A leucine in a loop of SirA, a protein from Alphaproteobacteria, lay at the center of the site addressed by this antibody Fv. The effects on binding described here, like the structures behind them, were estimated by computation and would have to be confirmed by experiment.

The target sequence was: MFQNFTSDFFIDITDDVCPMTFVKTKLLIEKMKSGQIIEIRLCGREPLDNVPRNLKEHGHELLCLERERGSLMPYGVHRLVVKKN

The starting antibody was: VH: EVQLVQSGAEVKKPGASVKVSCKASGYTFTDYEMHWVRQAPGQGLEWIGYIQPKYGKATYRRKFQGRVTMTADTSTSTVYMELSSLRSEDTAVYYCARIDDGDVIKSILAYWGQGTLVTVSS VL: DVQVTQSPSSLSASVGDRVTITCRSSQSLRYSEDEDFLSWYLHKPGKAPQLLIYEADKRGSGVPDRFSGSGSGTDFTLTISSLQPEDFATYYCQQTYEPPATFGQGTKVEIK

This is the structural model for those sequences.
């Protein structure tokens, strides 16, 4: 079930491989203000493990991580929503 | 119920582009990925990629990256796959396919279009 | 990319024979206990592929009981317990664990 969040920023990293997946995401978050929300579209076993973990370790709040509706693969595209702290 | 109807056969010269359509009916078009699979003569099935119509965002197998573009027209419930810089090796039957129904993902391609033969010859 | 390799590439059999096809993955396809993301399809010339088995061992809707799947992790098997005339076709395994959703090379089952 997708939750409705009003996101301030969006990035699609489904075409990237680690570590570029995290690097691009981190650079965008650095431009955000505390309390702002980013929606991240990502896929693959490695990015789905690394990106949420690294953002949490950097002190940001993970609001949700859910597979896109109608997605074929368990490590297919997911929606990750993060609040900058 | 769920139906995927593809455009007709195409004959192209090397270096040209082809755009194959797949019109969906019988379900909420934006709720499901649409995948593309091809089979060249004498070869096995080959997965090309997919598009999520809700976002208009596609994911392609690396060997097709840069030559394939998938788009979706939500007003007509139609997905397009365009393959450019055609080579003789691209001669194949191209299928669109949608995943199975349900909240619990079975991770299968359950509904298939009828196939579109694309022939690349000089 | 996850590669899946089928064996044999072809076989000859008679109606009523038991047929076994294997599929090996370069990486584990196990997502959780009882969820291995490997499927089997039947494909005949001029027709769209037809699903047989999903999640390694679960039969698709309307698929005859003679088709069964087994295996986990990296090694999977499709078994046809008693081959019927309509079963002469090419069989493909597909992994759907992560992109790209790769197919095996196929196994052609021919009439003897």
């Amino acid at each position: 079930m997708f939750q409705n969040f009003t996101s301030d920023f969006f990035i699609d990293i489904t075409d990237d491989v680690c570590p570029m997946t995290f690097v691009k995401t981190k650079l965008l978050i650095e431009k955000m203000k505390s309390g702002q929300i980013i929606e991240i579209r990502l896929c693959g076993r490695e990015p789905l493990d690394n990106v949420p973990r690294n953002l949490k370790e950097h002190g940001h709040e993970l609001l949700c991580l859910e597979r896109e509706r109608g997605s074929l693969m368990p490590y297919g595209v997911h929606r990750l929503v993060v609040k900058k702290n | 119920e769920v139906q995927l109807v593809q455009s007709g056969a195409e004959v192209k010269k090397p270096g040209a582009s082809v755009k194959v359509s797949c019109k969906a009916s019988g379900y909420t078009f934006t709720d499901y990925e649409m995948h593309w699979v091809r089979q060249a003569p004498g070869q096995g099935l080959e997965w090309i990629g997919y598009i999520q119509p809700k976002y208009g965002k596609a994911t392609y197998r690396r060997k097709f990256q840069g030559r394939v573009t998938m788009t979706a027209d939500t007003s007509t419930s139609t997905v397009y796959m365009e393959l450019s810089s055609l080579r003789s090796e691209d001669t194949a039957v191209y299928y669109c396919a949608r995943i199975d129904d349900g909240d619990v993902i079975k991770s299968i391609l359950a509904y298939w279009g009828q196939g579109t033969l694309v022939t690349v010859s000089s | 990319d996850v590669q899946v390799t089928q064996s044999p590439s072809s076989l000859s059999a008679s109606v009523g024979d038991r047929v076994t096809i294997t599929c090996r993955s370069s990486q584990s396809l196990r997502y959780s206990e009882d969820e291995d993301f490997l499927s089997w399809y039947l494909h005949k010339p001029g027709k769209a592929p037809q699903l047989l088995i999903y999640e390694a061992d679960k039969r698709g809707s309307g698929v005859p009981d003679r088709f069964s799947g087994s295996g986990s992790g990296t090694d999977f098997t499709l078994t046809i317990s008693s081959l019927q005339p309509e079963d002469f076709a090419t069989y493909y395994c597909q992994q759907t664990y992560e992109p790209p959703a790769t197919f095996g090379q196929g196994t052609k089952v021919e009439i003897k």

Residues were numbered sequentially along each chain, rather than by an antibody convention. At the outset, SirA Leu72 was surrounded by heavy-chain His35, Ile99 and Leu109 and light-chain Thr96. The heavy chain also held the preceding target residues, Gly70 and Ser71, while light-chain aromatic rings met target Pro74 and Tyr75. Each round mutated the best design so far, called the template.

## Round 1: Heavy-chain 52, light-chain 96

With heavy-chain Gln52Glu and light-chain Thr96Val, computed binding went up. The glutamine, in CDR-H2, had only grazed the target, whereas glutamate formed a salt bridge with SirA Arg41, despite lying near the like charge of SirA Glu68. Valine kept threonine's contact with target Leu72 while replacing a hydroxyl with a methyl, a plausible match for a nonpolar neighbor. Either mutation could have supplied the gain, and both entered the template.

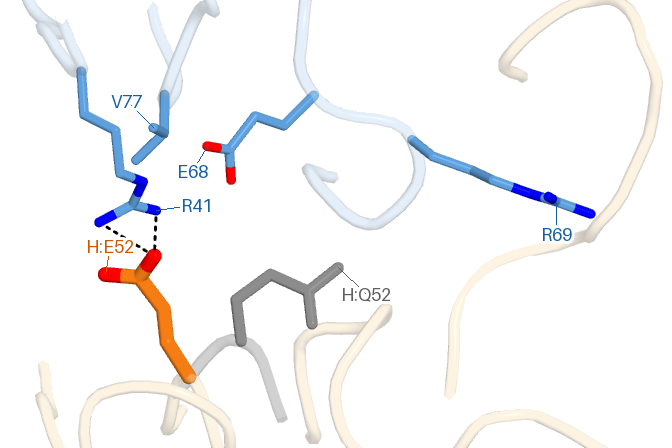
Heavy-chain Gln52Glu is shown near SirA Arg41, Glu68 and Arg69, with the old side chain gray, the new one orange and target residues blue. These views use one predicted model apiece and draw its polar contacts as dashes; the text follows the consensus of the predictions, so the two can differ.

## Round 2: Heavy-chain 57 and 107, light-chain 96

Heavy-chain Lys57Asn/Ser107Leu and light-chain Val96Tyr sent computed binding sharply down. The variant could not be placed reliably on the target, so any explanation was tentative. It gave up the lysine that paired with SirA Asp15 and the serine that hydrogen-bonded to SirA Arg67 and the Leu72 backbone. The larger leucine and tyrosine may also have crowded Leu72.

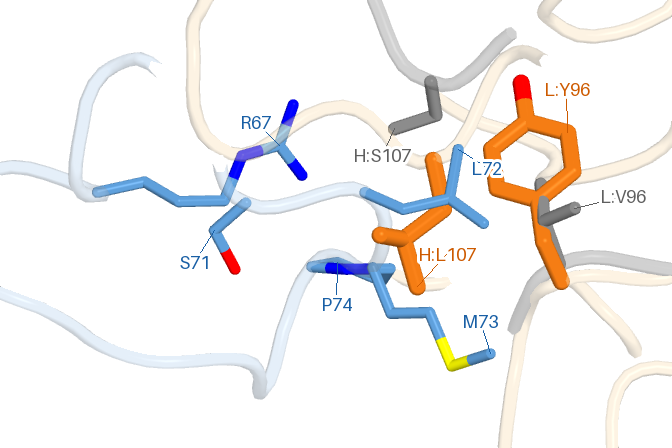
Heavy-chain Ser107Leu and light-chain Val96Tyr are superimposed on the earlier design's pose, beside SirA Arg67, Leu72 and Met73.

## Round 3: Heavy-chain 52 and 106, light-chain 97

After heavy-chain Glu52Asp/Lys106Trp and light-chain Tyr97His, computed binding went down. Again the complex was too uncertain to interpret. Aspartate may have been too short to reach SirA Arg41, and histidine may have replaced poorly a tyrosine that hydrogen-bonded to target Arg45 and rested against Tyr75. The lysine had made no lasting contact.

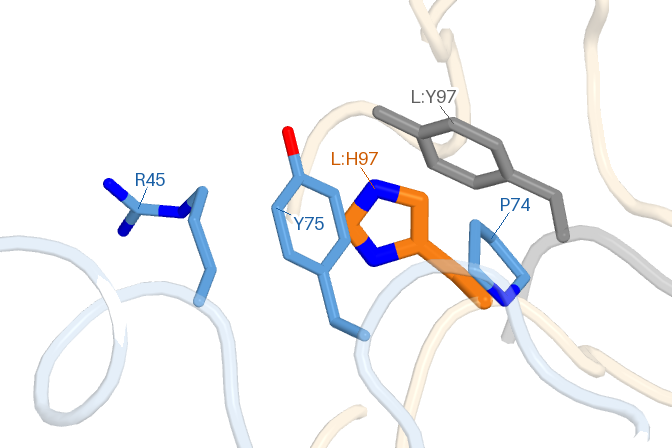
Light-chain Tyr97His is shown with SirA Arg45, Pro74 and Tyr75.

## Round 4: Light-chain 35 and 97

Light-chain Glu35Gln/Tyr97Phe brought computed binding up. Phenylalanine lost the hydrogen bond to SirA Arg45 but lay against both that arginine and target Tyr75, suggesting that the hydroxyl was dispensable. Position 35, in CDR-L1, shed a negative charge without engaging the target in either form. The contacts did not clearly explain the gain, and both mutations were carried forward.

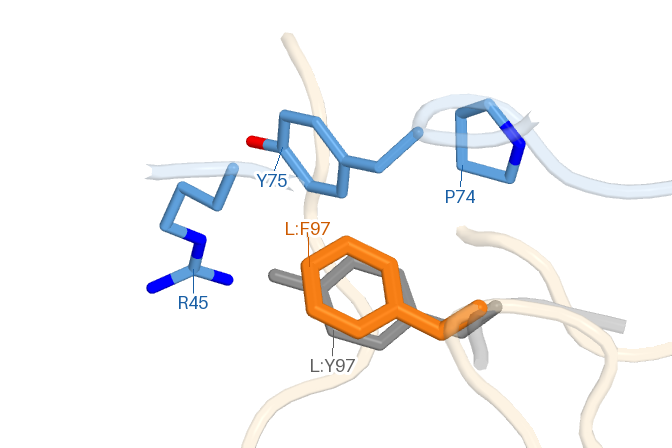
Light-chain Tyr97Phe appears beside SirA Arg45, Pro74 and Tyr75.

## Round 5: Heavy-chain 101 and 108, light-chain 97

Heavy-chain Asp101Glu/Ile108Gly was combined with the light-chain reversion Phe97Tyr, and computed binding went up. Tyrosine recovered its hydrogen bond to SirA Arg45 and touched Pro74 as well as Tyr75. In CDR-H3, position 101 lost a salt bridge with target Arg69, while position 108 remained at the fringe of target Leu72. Glycine may have let the antibody loop settle more comfortably, although its effect was not isolated. This variant became the template.

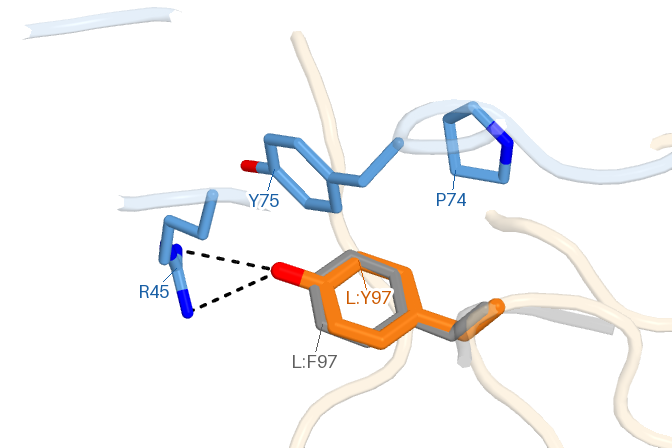
Light-chain Phe97Tyr is drawn with SirA Arg45, Pro74 and Tyr75.

## Round 6: Heavy-chain 31 and 105

Heavy-chain Asp31Tyr/Ile105Asp took computed binding down. Position 31 exchanged a backbone hydrogen bond with SirA Gly70 for contact with Arg69. The isoleucine had spanned target Phe2, Arg67 and Arg69; aspartate kept only Arg69 among these, adding a hydrogen bond to the Gly70 backbone. That polar bond may not have repaid the lost packing.

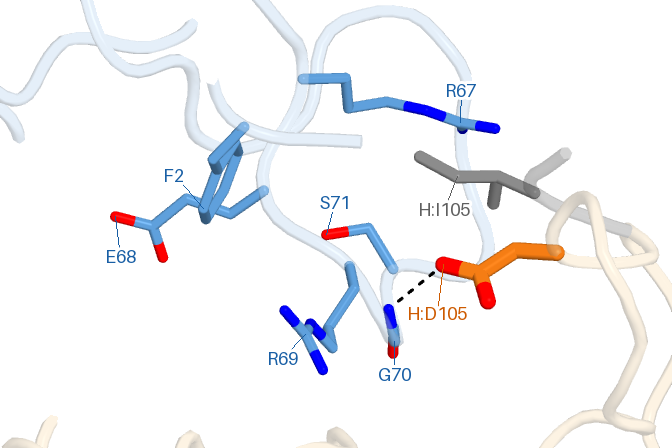
Heavy-chain Ile105Asp is shown among SirA Phe2, Arg67, Arg69 and Gly70.

## Round 7: Heavy-chain 31, light-chain 97

With heavy-chain Asp31Trp and light-chain Tyr97Ile, computed binding went far down. Tryptophan only brushed SirA Arg69 and Gly70, and the backbone bond to Gly70 disappeared. Isoleucine gained a backbone bond with target Tyr75 but lost the hydrogen bond to Arg45. The antibody also shifted, separating heavy-chain Lys57 from SirA Asp15, so the damage apparently spread beyond the mutated sites.

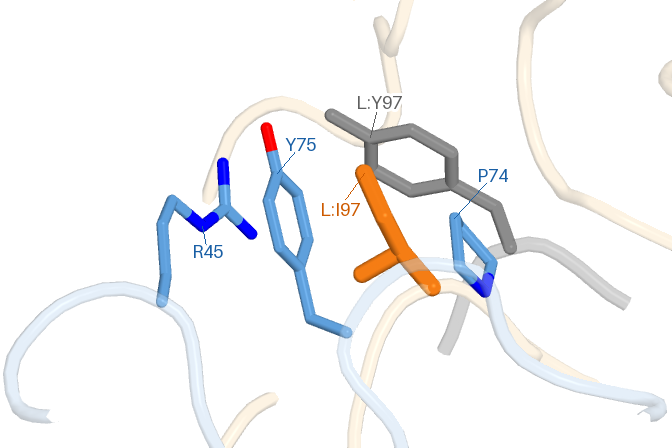
Light-chain Tyr97Ile appears with SirA Arg45, Pro74 and Tyr75.

## Round 8: Heavy-chain 108, light-chain 35

Heavy-chain Gly108Ile and light-chain Gln35Glu restored two starting residues, and computed binding went down steeply. Direct contacts hardly changed: position 108 still skimmed SirA Leu72, and position 35 had no stable partner. However, heavy-chain Asp31 lost its backbone bond to target Gly70, and heavy-chain Glu33 lost its packing there. At least one of the replaced residues therefore seemed to matter indirectly, perhaps through loop shape or overall charge.

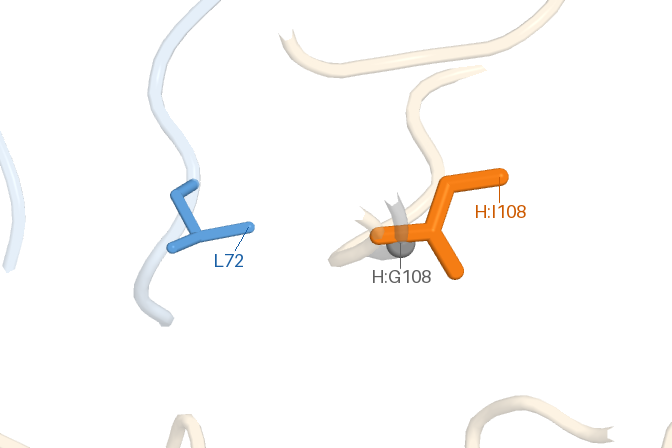
Heavy-chain Gly108Ile is shown next to SirA Leu72.

## Round 9: Heavy-chain 52 and 99

Heavy-chain Glu52Asp/Ile99Tyr drove computed binding far down. The shorter acid no longer formed a salt bridge with SirA Arg41. Tyrosine retained isoleucine's contacts with target Gly70 and Leu72 and added a hydrogen bond, but the antibody moved, and heavy-chain Asp31 and Glu33 lost their backbone bonds to Gly70. Too little reach at 52, too much bulk at 99, or both could have been responsible.

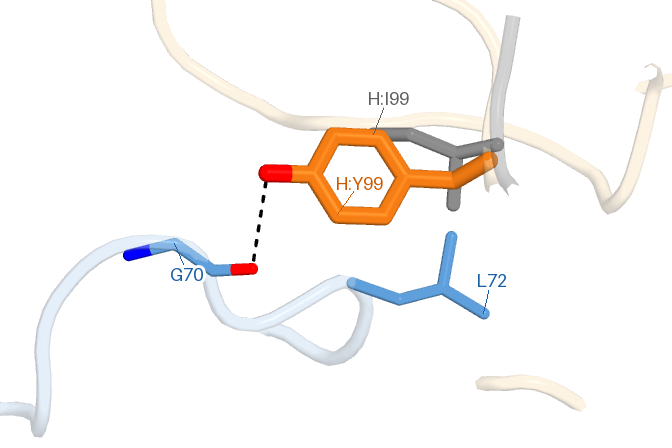
Heavy-chain Ile99Tyr is shown with SirA Gly70 and Leu72, the old antibody superimposed on the new pose.

## Round 10: Heavy-chain 105 and 107

Following heavy-chain Ile105Tyr/Ser107Glu, computed binding went down by a wide margin. Tyrosine lay along SirA Arg67, Glu68 and Arg69 but gave up Phe2. Glutamate made a salt bridge with Arg67, yet lacked serine's hydrogen bond to the target Leu72 backbone. CDR-H1 also lost part of its hold on target Gly70. A new charge pair was evidently not enough to offset these changes.

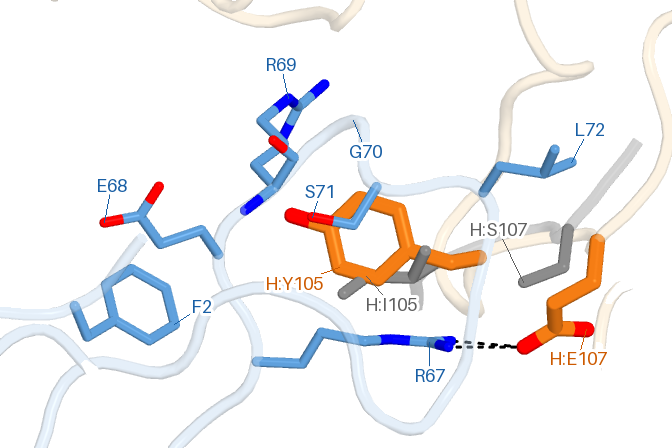
Heavy-chain Ile105Tyr/Ser107Glu is drawn with SirA Phe2, Arg67, Arg69 and Leu72.

## Round 11: Light-chain 57 and 97

Light-chain Asp57Asn/Tyr97Phe left computed binding essentially unchanged. Position 57, in CDR-L2, had no persistent target contact before or after. Phenylalanine preserved the packing against SirA Pro74 and Tyr75 without bonding to Arg45, suggesting again that the ring mattered more than its hydroxyl. The template was kept.

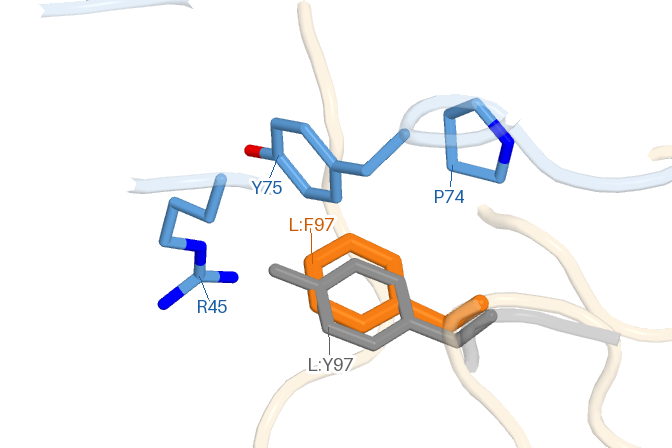
Light-chain Tyr97Phe is shown alongside SirA Arg45, Pro74 and Tyr75.

## Round 12: Heavy-chain 101, light-chain 32 and 97

When heavy-chain Glu101Asp accompanied light-chain Ser32Thr/Tyr97Leu, computed binding went down. Only position 97 consistently touched the target. Leucine lay against SirA Tyr75 and formed a backbone bond with it, but lost Pro74 and Arg45. As in the variant with isoleucine here, the antibody shifted and heavy-chain Lys57 parted from target Asp15, hinting that the ring helped set the orientation.

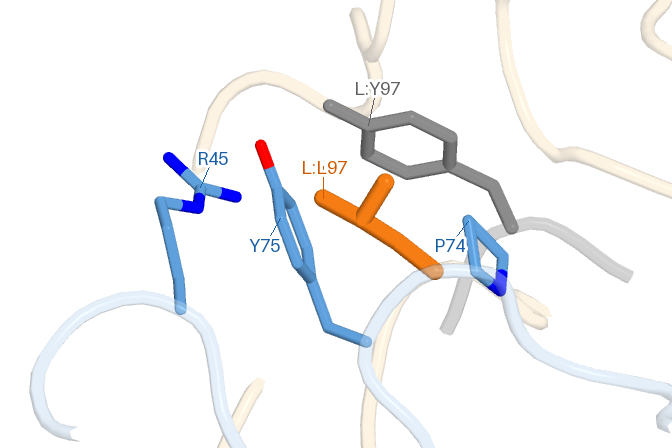
Light-chain Tyr97Leu appears near SirA Arg45, Pro74 and Tyr75.

## Round 13: Heavy-chain 108, light-chain 31

Heavy-chain Gly108Arg with light-chain Tyr31Val pushed computed binding sharply down. The contacts offered little explanation, since valine still met SirA Pro74 and Tyr75, and arginine, like glycine, scarcely reached Leu72. Valine presumably covered less surface than the ring, and arginine may have strained CDR-H3.

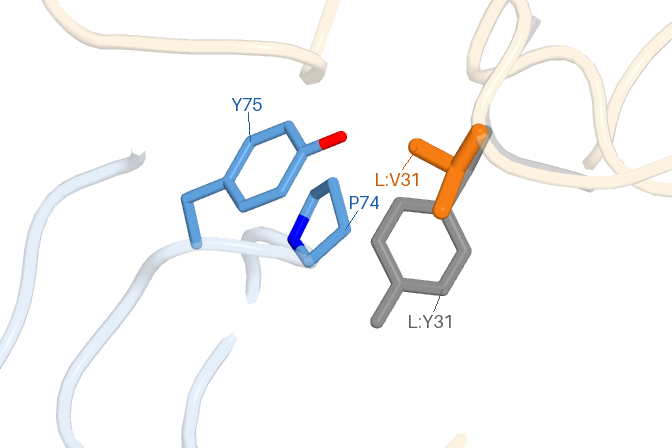
Light-chain Tyr31Val is shown with SirA Pro74 and Tyr75.

## Round 14: Heavy-chain 99 and 105

With heavy-chain Ile99Thr/Ile105Glu, computed binding went down. Threonine stayed against SirA Gly70 and Leu72 and hydrogen-bonded to the Gly70 backbone, while heavy-chain Asp31 lost its own bond there. Glutamate retained target Arg67, adding a backbone hydrogen bond, but let go of Phe2 and Arg69. As in round 6, polar bonds seemed a poor exchange for isoleucine's nonpolar surface.

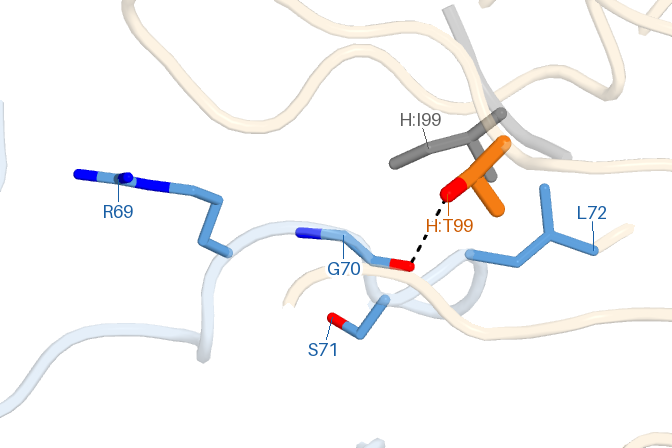
Heavy-chain Ile99Thr is drawn beside SirA Arg69, Gly70, Ser71 and Leu72.

## Round 15: Heavy-chain 57, light-chain 96 and 97

Heavy-chain Lys57His and light-chain Val96Leu/Tyr97Phe brought computed binding far down. Lysine had formed salt bridges with SirA Asp12 and Asp15 and a hydrogen bond with Thr14; the shorter, mostly neutral histidine managed only a hydrogen bond to Asp15. Because phenylalanine at 97 had been tolerated before, the lost charge pairs were a likelier cause, although the larger leucine, still against target Leu72, could have contributed.

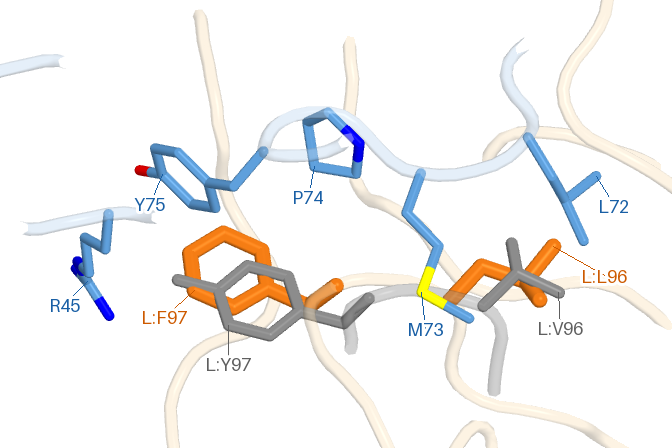
Light-chain Val96Leu/Tyr97Phe is shown with SirA Arg45, Leu72, Pro74 and Tyr75.

## Round 16: Heavy-chain 107 and 108, light-chain 37

After heavy-chain Ser107Tyr/Gly108Leu and light-chain Phe37Ala, computed binding went down. Tyrosine spread across SirA Arg67, Leu72, Met73 and Pro74 but made none of serine's hydrogen bonds. Leucine remained peripheral, and alanine met target Pro74 with a much smaller side chain. CDR-H1 again lost contacts with target Gly70, possibly because added bulk in CDR-H3 disturbed the fit.

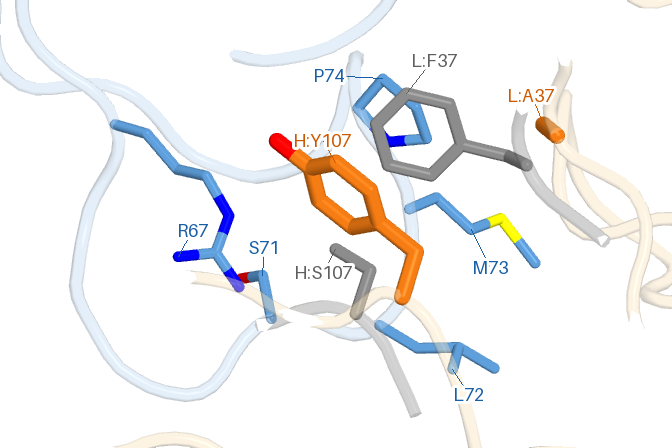
Heavy-chain Ser107Tyr and light-chain Phe37Ala appear with SirA Arg67, Leu72, Met73 and Pro74.

## The resulting design

The template established in round 5 was the best overall, with computed binding far above that of the starting antibody and an interface predicted with moderate confidence. It carried heavy-chain Gln52Glu/Asp101Glu/Ile108Gly and light-chain Glu35Gln/Thr96Val.

Its sequence was: VH: EVQLVQSGAEVKKPGASVKVSCKASGYTFTDYEMHWVRQAPGQGLEWIGYIEPKYGKATYRRKFQGRVTMTADTSTSTVYMELSSLRSEDTAVYYCARIDEGDVIKSGLAYWGQGTLVTVSS VL: DVQVTQSPSSLSASVGDRVTITCRSSQSLRYSEDQDFLSWYLHKPGKAPQLLIYEADKRGSGVPDRFSGSGSGTDFTLTISSLQPEDFATYYCQQVYEPPATFGQGTKVEIK

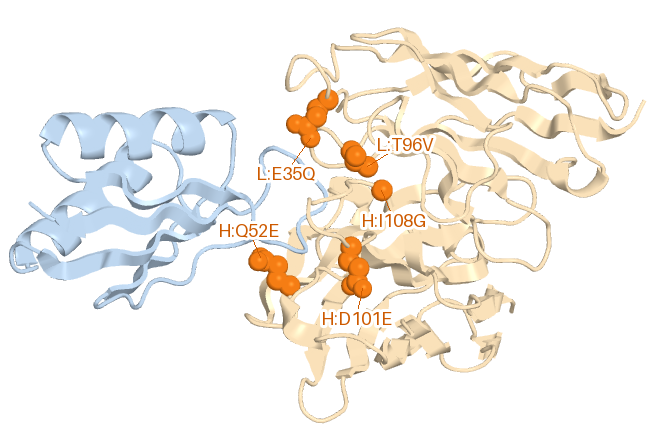
The whole final complex is shown with SirA pale blue, the antibody pale orange and side chains that differ from the start as orange spheres.

The predictions favored a binder that enclosed SirA Leu72 while hydrogen-bonding to the backbone around it. Heavy-chain His35, Ile99 and Leu109 and light-chain Val96 supplied the largely nonpolar enclosure. Heavy-chain Asp31, Glu33 and the small, polar Ser107 supplied the hydrogen bonds, and heavy-chain Trp47 and light-chain Pro99 covered neighboring target Met73.

Around this core, the models preferred aromatic rings at light-chain 31, 37 and 97 against SirA Pro74 and Tyr75, with either tyrosine or phenylalanine serving at 97. On the heavy chain, they favored a long acid at 52 for target Arg41, lysine at 57 for target Asp12 and Asp15, and nonpolar isoleucine at 105 for target Phe2 and the nearby arginines. Heavy-chain Gly108 and light-chain Gln35 were favored as a pair despite having little direct contact.

Since every round combined mutations, these preferences remained inferences. The changes to avoid, as predicted, were added bulk at heavy-chain 31, 99, 107 or 108, a shorter acid at heavy-chain 52, loss of the positive charge at heavy-chain 57, an acid at heavy-chain 105, and aliphatic replacements for the light-chain rings. New hydrogen bonds or salt bridges did not rescue computed binding in variants that loosened the CDR-H1 hold on SirA Gly70.